The site on this Pseudomonas response regulator posed a problem of mixed chemistry. Its largely helical surface set charged side chains, which are costly to strip of water, beside nonpolar ones, which favor burial. The binder, a nanobody, had to accommodate both.

Target sequence: MINRHSLDDDELEALRDITPLIARKPVILVVDDDRAALARLRRLVEGAGMRCVTASSASEALRRILRDEAALDLLVSGLGLEPDGPGLAFIRELNRTGTFLPIIVLSAPMPLGESHLEPPLNVLDFLPKPVDPMLFVSALSRSF

Starting nanobody: EVQLVESGGGLVQAGGSLRLSCVASGINISGRFLAWYRQPPGNERDWVATILGDLLKYADSVKGRFTVSRDNAKNTLYLQMNSLEPEDTATYYCWDYDDDIWGQGTLVTVSS

Predicted structure:
Amino acid sequence: MINRHSLDDDELEALRDITPLIARKPVILVVDDDRAALARLRRLVEGAGMRCVTASSASEALRRILRDEAALDLLVSGLGLEPDGPGLAFIRELNRTGTFLPIIVLSAPMPLGESHLEPPLNVLDFLPKPVDPMLFVSALSRSF
Amino acid sequence: EVQLVESGGGLVQAGGSLRLSCVASGINISGRFLAWYRQPPGNERDWVATILGDLLKYADSVKGRFTVSRDNAKNTLYLQMNSLEPEDTATYYCWDYDDDIWGQGTLVTVSS
């Protein structure tokens, strides 16, 4: 009797291979107005095994979000959070849009860390610059 | 001064194997985010593999064929490349996240 009721090792391995191909990689939008920092962050996201879309300004990031938020899984903002800086302006505009996009904020070390917390944005984490790869990869992993 | 030096490239037939080395100086590679990239002729650099502590990540195109590892005693990052294919032809670079430093690259040519 040659009735098979379970998968053999070759079939299990084939299913594992197909499963990663079906599961889509997260798409991370990274914004930073420092081009060298942006390139470095892209390589960090890629090296974590995820897809990266970049924006070199708050305006570009907003356009990408407004155009197709559903194509994005997470926003990483490296824009500076100093008063009247592009990061705070960007956060205010994001809040006005009502986005549900999860956000990780990268900031320079600051004496006061709460000025950039604005409900109802979905901010998952704040990570200091320079970015620690282990903390960053852990934060990305927790988001998915 | 931080420096990365790749070696071990060369000409190999399809289906063959090569092991690349990246020797670091000026830093201790233990625990660092280190990655291999490759630049095919006429193309941009593509991510290949990453090691960060015990975390190992691979591009889909090399998964199952390439293995990244390190030897902390020799301060060296390795890329073992098996079942090589002509599309693996590229200059291979190692990259260190912390100092944003690249090596000079080592050329791998895979003949059919």
């Amino acid at each position: 009797m040659i009735n098979r009721h379970s998968l053999d090792d070759d079939e299990l391995e084939a299913l594992r291979d197909i499963t990663p191909l079906i599961a889509r990689k997260p798409v991370i939008l990274v914004v930073d107005d420092d081009r060298a920092a942006l390139a470095r962050l892209r390589r960090l996201v890629e090296g974590a095994g995820m897809r990266c879309v970049t924006a070199s300004s708050a305006s570009e990031a907003l356009r990408r979000i407004l155009r197709d938020e559903a194509a994005l899984d997470l926003l990483v903002s490296g824009l500076g959070l100093e008063p009247d800086g592009p990061g705070l302006a960007f956060i205010r505009e994001l809040n006005r849009t009502g986005t549900f996009l999860p956000i990780i904020v990268l900031s320079a070390p600051m004496p006061l860390g709460e000025s950039h917390l604005e409900p109802p944005l979905n901010v998952l984490d704040f990570l200091p610059k320079p970015v620690d790869p282990m903390l960053f990869v852990s934060a990305l992993s927790r988001s998915f | 001064e931080v420096q990365l030096v790749e070696s071990g490239g060369g000409l190999v037939q399809a289906g063959g194997s090569l092991r690349l080395s990246c020797v670091a100086s000026g830093i201790n590679i233990s625990g660092r985010f280190l990655a291999w990239y490759r630049q095919p002729p006429g193309n941009e650099r593509d991510w290949v593999a990453t090691i960060l502590g015990d975390l190992l990540k691979y591009a889909d195109s090399v998964k199952g064929r390439f293995t990244v590892s390190r030897d902390n005693a020799k301060n060296t990052l390795y890329l073992q490349m098996n079942s090589l294919e002509p599309e693996d032809t590229a200059t291979y670079y190692c990259w260190d996240y912390d100092d944003d430093i690249w090596g000079q690259g080592t050329l791998v040519t895979v003949s059919s």

Residues are numbered sequentially along each chain, not by an antibody convention. All structures and outcomes were computed by modelling the complexes, and none was measured. Each mutant was built on and compared with the incumbent, the best design up to that point.

## Mutant 1: positions 33 and 100

With F33->L and D100->L, the binder was predicted to bind far worse, and the starting design stayed the incumbent. In the binder's CDR1, F33 had rested against target L44, G47 and P133. In CDR3, D100 had lain against target R40 and formed a salt bridge with R43. The mutant could not be placed reliably on the target. Leucine offers neither a ring nor a charge, so either replacement could have been responsible.

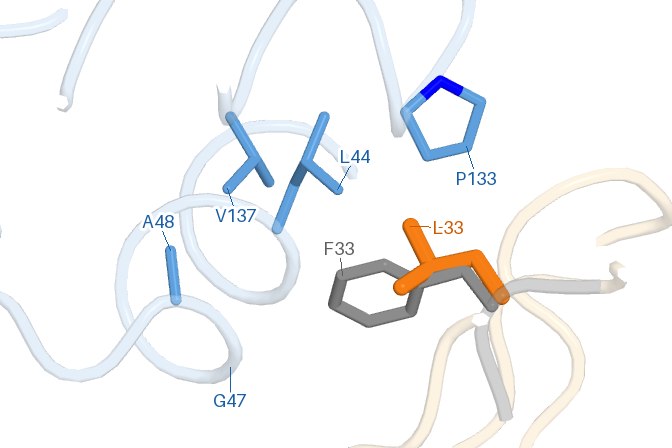
F33->L, laid onto the earlier pose near target L44, G47 and P133, with the old side chain gray, the new one orange and target residues blue. Dashes in these pictures mark polar contacts in a single prediction; some don't hold up in repeat predictions, and the text doesn't count them.

## Mutant 2: position 55

With L55->N, the modelled binder gripped the target better, and this mutant became the incumbent. L55 in CDR2 had only grazed target V137, and asparagine made no consistent contact. The contacts did not explain the gain, though a polar group may have suited a position so little covered by the target.

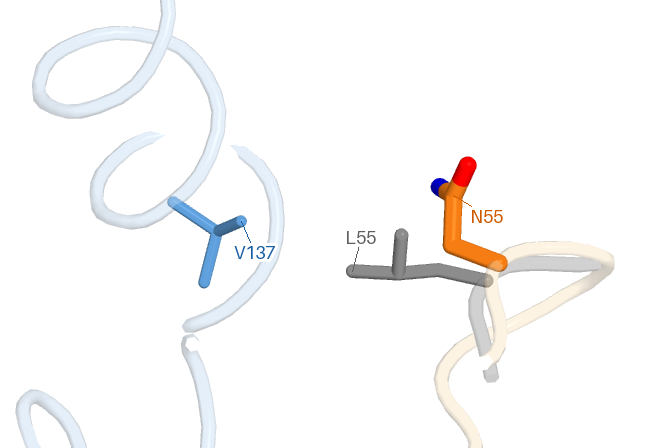
L55->N, shown with target V137.

## Mutant 3: positions 52 and 100

Together, L52->N and D100->N were predicted to be strongly detrimental to binding, and were dropped. L52 in CDR2 had covered target M134 and V137, nonpolar side chains that offer an amide little. Asparagine at 100 kept the shape of aspartate but lacked the charge that paired with target R43. No dependable binding mode emerged, and the blame could not be divided.

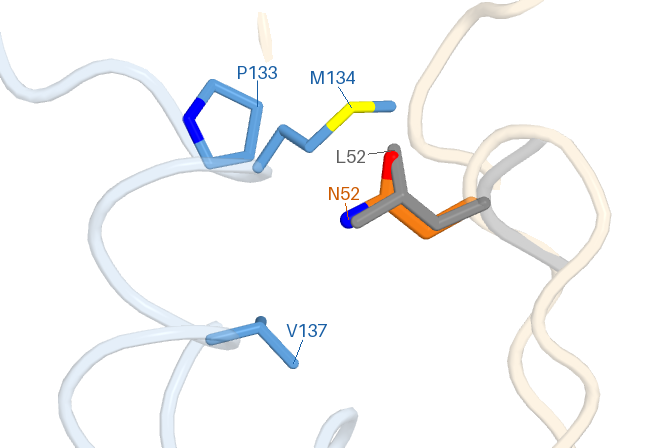
L52->N, laid onto the earlier pose near target P133, M134 and V137.

## Mutant 4: positions 33 and 50

With F33->H and T50->A, predicted binding weakened sharply, and the incumbent stood. F33 had met target L44, G47 and P133, while T50 in CDR2 had touched G47 and hydrogen-bonded to its backbone. Histidine is smaller and more polar than phenylalanine, and alanine has no hydroxyl. Either change might explain why the mutant's position on the target became uncertain.

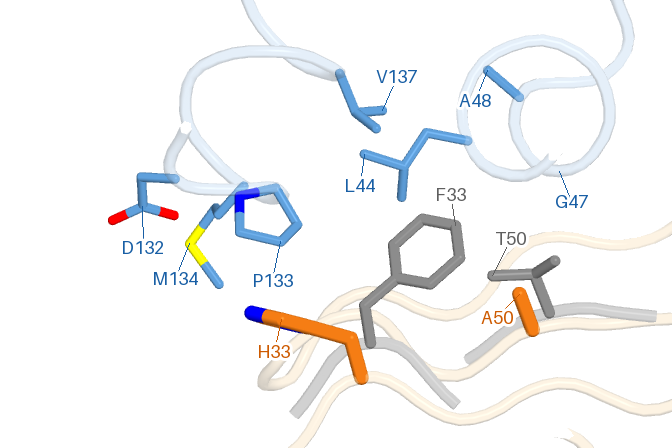
F33->H and T50->A near target L44, G47 and P133.

## Mutant 5: positions 98 and 99

With D98->N and D99->E applied, predicted binding was enhanced, and both were carried forward. Binder residue 98 hydrogen-bonded to target R40 through its own backbone, so the bond survived the change of side chain. D99 had only brushed R40, and glutamate found no lasting partner. No new contact accounted for the improvement, and neither CDR3 replacement could be credited alone.

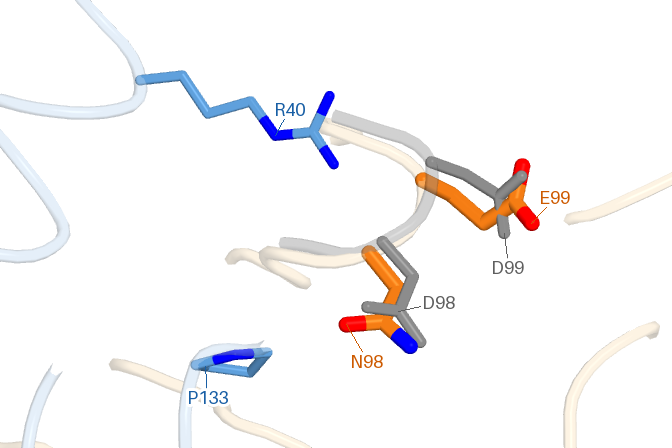
D98->N and D99->E near target R40 and P133.

## Mutant 6: positions 33 and 98

For F33->Y with N98->R, predicted binding went up, making this the incumbent. Tyrosine kept the contacts with target L44 and P133, gave up G47, and gained a hydrogen bond to the backbone of R43. R98 lost the backbone bond to target R40 and scarcely reached that residue. Binder T50 also lost its hydrogen bond to G47, and L52 its contact with V137.

A ring that covered nonpolar surface while presenting a hydroxyl to the backbone was a plausible source of the gain, although the arginine arrived with it.

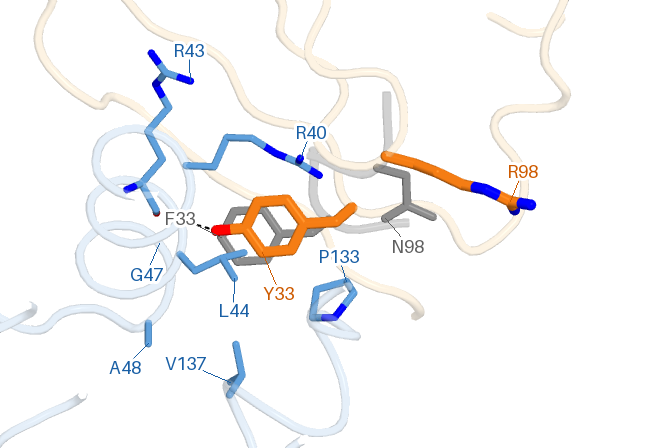
F33->Y and N98->R near target R40, R43, L44 and P133.

## Mutant 7: positions 33 and 97

When Y33->F and Y97->F were made, the binder was expected to bind far worse, so both tyrosines stayed. Y97 in CDR3 had lain against target R40, L44 and P133, bonding to R40 through its own backbone and also to the backbone of V131. Phenylalanine kept each ring but removed the hydroxyls that presumably bonded to R43 and V131. The mutant had no reliable placement. Since earlier incumbents had docked with F33, suspicion fell more on position 97, without proof.

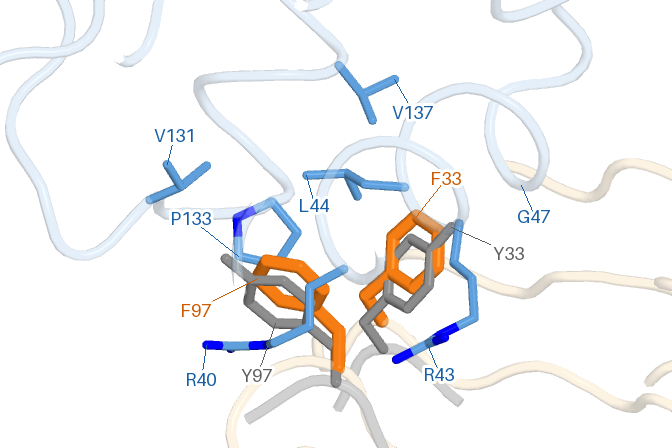
Y33->F and Y97->F near target R43, L44, V131 and P133.

## Mutant 8: positions 98 and 100

With R98->S and D100->E, the predicted grip was far worse, and neither was kept. The model settled on no trustworthy complex. R98 had made little contact, whereas D100 had paired with target R43. Glutamate preserves the charge but carries it one methylene farther out, which may have spoiled the geometry. A contribution from the serine could not be excluded.

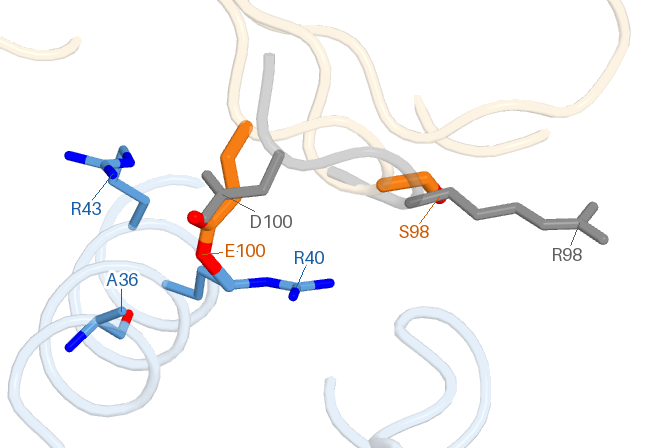
R98->S and D100->E near target R40 and R43.

## Mutant 9: positions 50 and 57

Applied to the incumbent, T50->I and K57->R were predicted to be very harmful to binding, and were discarded. Isoleucine still touched target G47. Lysine had rested on G47 and A48, while arginine kept A48 and hydrogen-bonded to the G47 backbone.

The losses lay elsewhere: the hydrogen bonds from binder Y33 to target R43 and from Y37 to E46, and the salt bridge from D60 to K25. Bulkier CDR2 side chains may have nudged the binder out of register, at a cost the new bond did not repay.

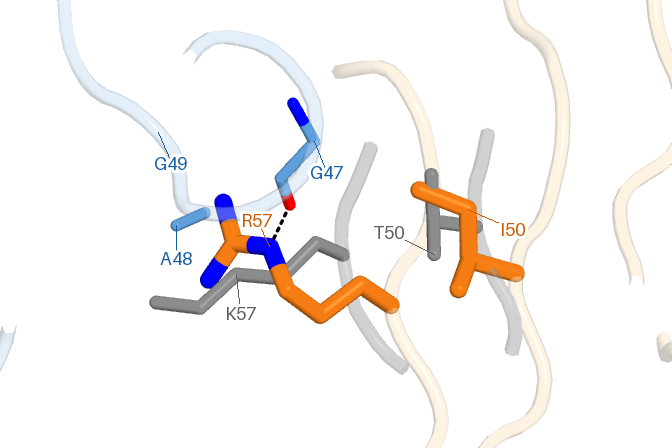
T50->I and K57->R near target G47, A48 and G49.

## Mutant 10: positions 33 and 52

With Y33->F and L52->V, computed binding fell steeply, and the incumbent remained. Phenylalanine touched target L44, G47 and P133 but could not bond to the R43 backbone. The shorter valine kept M134 and lost P133. Binder T50 regained its hydrogen bond to G47, and R98 made a backbone bond to R40. These evidently did not offset the missing hydroxyl, the reduced nonpolar cover, or both.

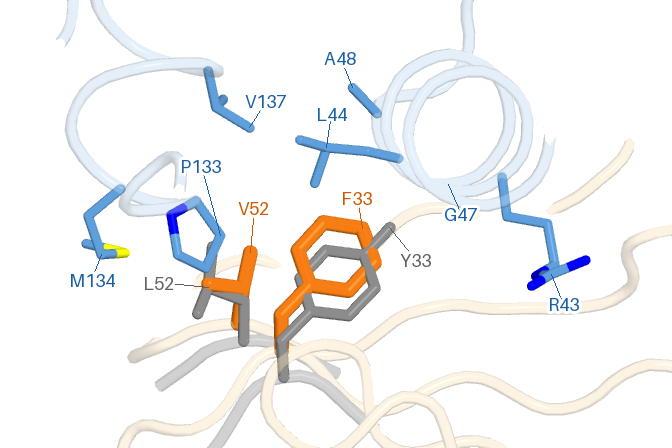
Y33->F and L52->V near target R43, L44, P133 and M134.

## Mutant 11: position 97

With Y97->R applied, predicted binding was greatly reduced, and tyrosine was retained. No credible docking remained, and here a single replacement was responsible. Arginine probably could not reproduce the ring's fit against target L44 and P133 or its bond to the V131 backbone, and it brought positive charge close to R40.

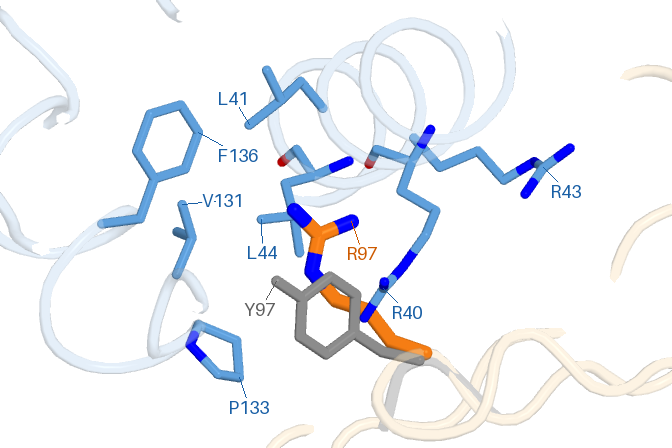
Y97->R, laid onto the earlier pose near target R40, L44, V131 and P133.

## Mutant 12: position 33

For Y33->P, predicted binding went far down, and the replacement was rejected. Proline has neither the reach to cover target L44 and P133 nor a hydroxyl for the R43 backbone. It also restricts the main chain and may have reshaped CDR1. The binder's orientation was left unresolved.

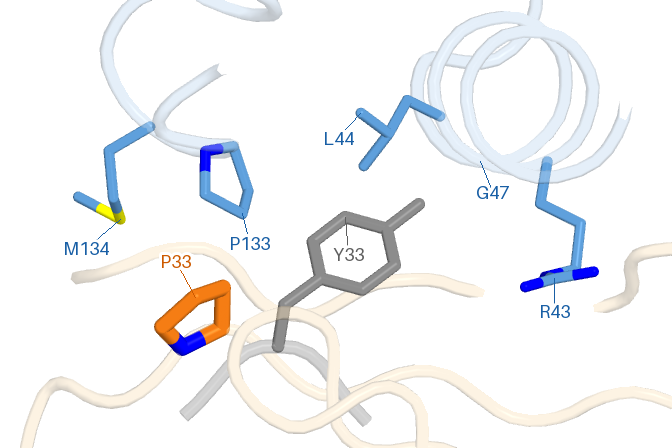
Y33->P near target R43, L44 and P133.

## Mutant 13: position 100

When D100->S alone was made, the binder was predicted to bind far worse, and aspartate stayed. Short, neutral serine could not form the salt bridge with target R43, and no convincing complex was found. This isolated position 100, and suggested that its replacement might have sufficed to sink mutants 1, 3 and 8. Since the glutamate mutant also fared badly, reach may have mattered along with charge.

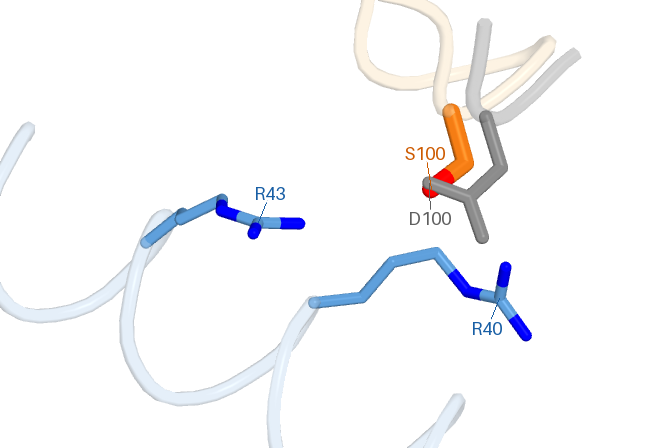
D100->S near target R40 and R43.

## Mutant 14: position 52

With L52->F, the modelled binder gripped the target about the same, so the incumbent kept its leucine. Leucine had touched target P133 and M134, whereas phenylalanine touched M134 and V137. The larger side chain apparently exchanged one part of this nonpolar patch for another, with no net benefit.

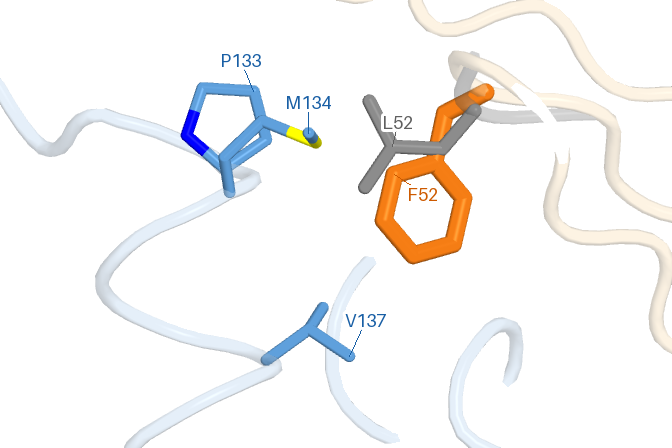
L52->F near target P133, M134 and V137.

## Mutant 15: positions 33 and 99

In combination, Y33->F and E99->G were predicted to be severely detrimental to binding, and neither was adopted. The mutant could not be docked with any certainty. Phenylalanine lacked the hydroxyl for the backbone of target R43. E99 had no regular target contact, but glycine could have loosened CDR3 between Y97 and D100. Y33->F was never tested alone, so its share remained uncertain.

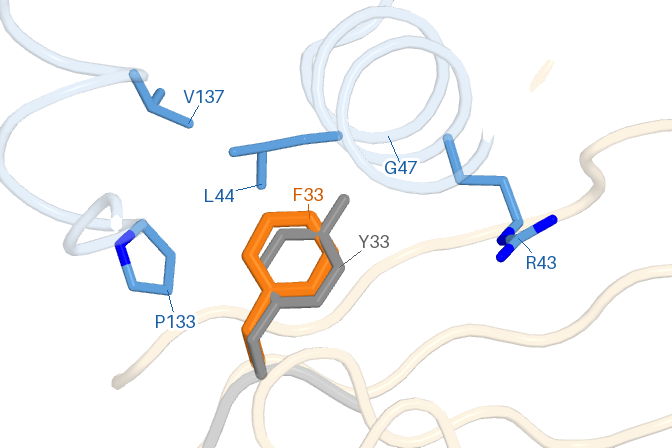
Y33->F near target R43, L44 and P133.

## What the target asked of a binder

The best design was mutant 6, which differed from the start by F33->Y, L55->N, D98->R and D99->E. It was predicted to bind far better than the starting nanobody, with a confidently modelled interface.

Final nanobody: EVQLVESGGGLVQAGGSLRLSCVASGINISGRYLAWYRQPPGNERDWVATILGDNLKYADSVKGRFTVSRDNAKNTLYLQMNSLEPEDTATYYCWDYREDIWGQGTLVTVSS

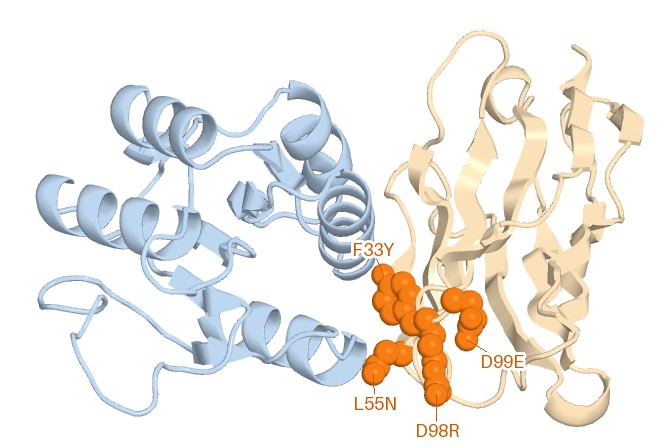
The final complex, with the target pale blue, the binder pale orange and side chains that differ from the start as orange spheres.

The predictions favored tyrosines at binder positions 33 and 97, whose rings covered target L44 and P133 and which bonded to the backbone at R43 and V131. They favored aspartate at 100, against target R40 and R43, and a sizeable nonpolar side chain at 52, where leucine and phenylalanine served about equally over M134. Binder Y37, W47, W95 and W102, and the salt bridge from D60 to target K25, supported the interface but were never varied.

Peripheral positions 55, 98 and 99 accepted polar or charged replacements. The predictions argued against removing the ring at 33 or 97, stripping both hydroxyls, replacing D100 even conservatively, and enlarging T50 and K57 together over target G47, though several of these cautions rested on paired replacements.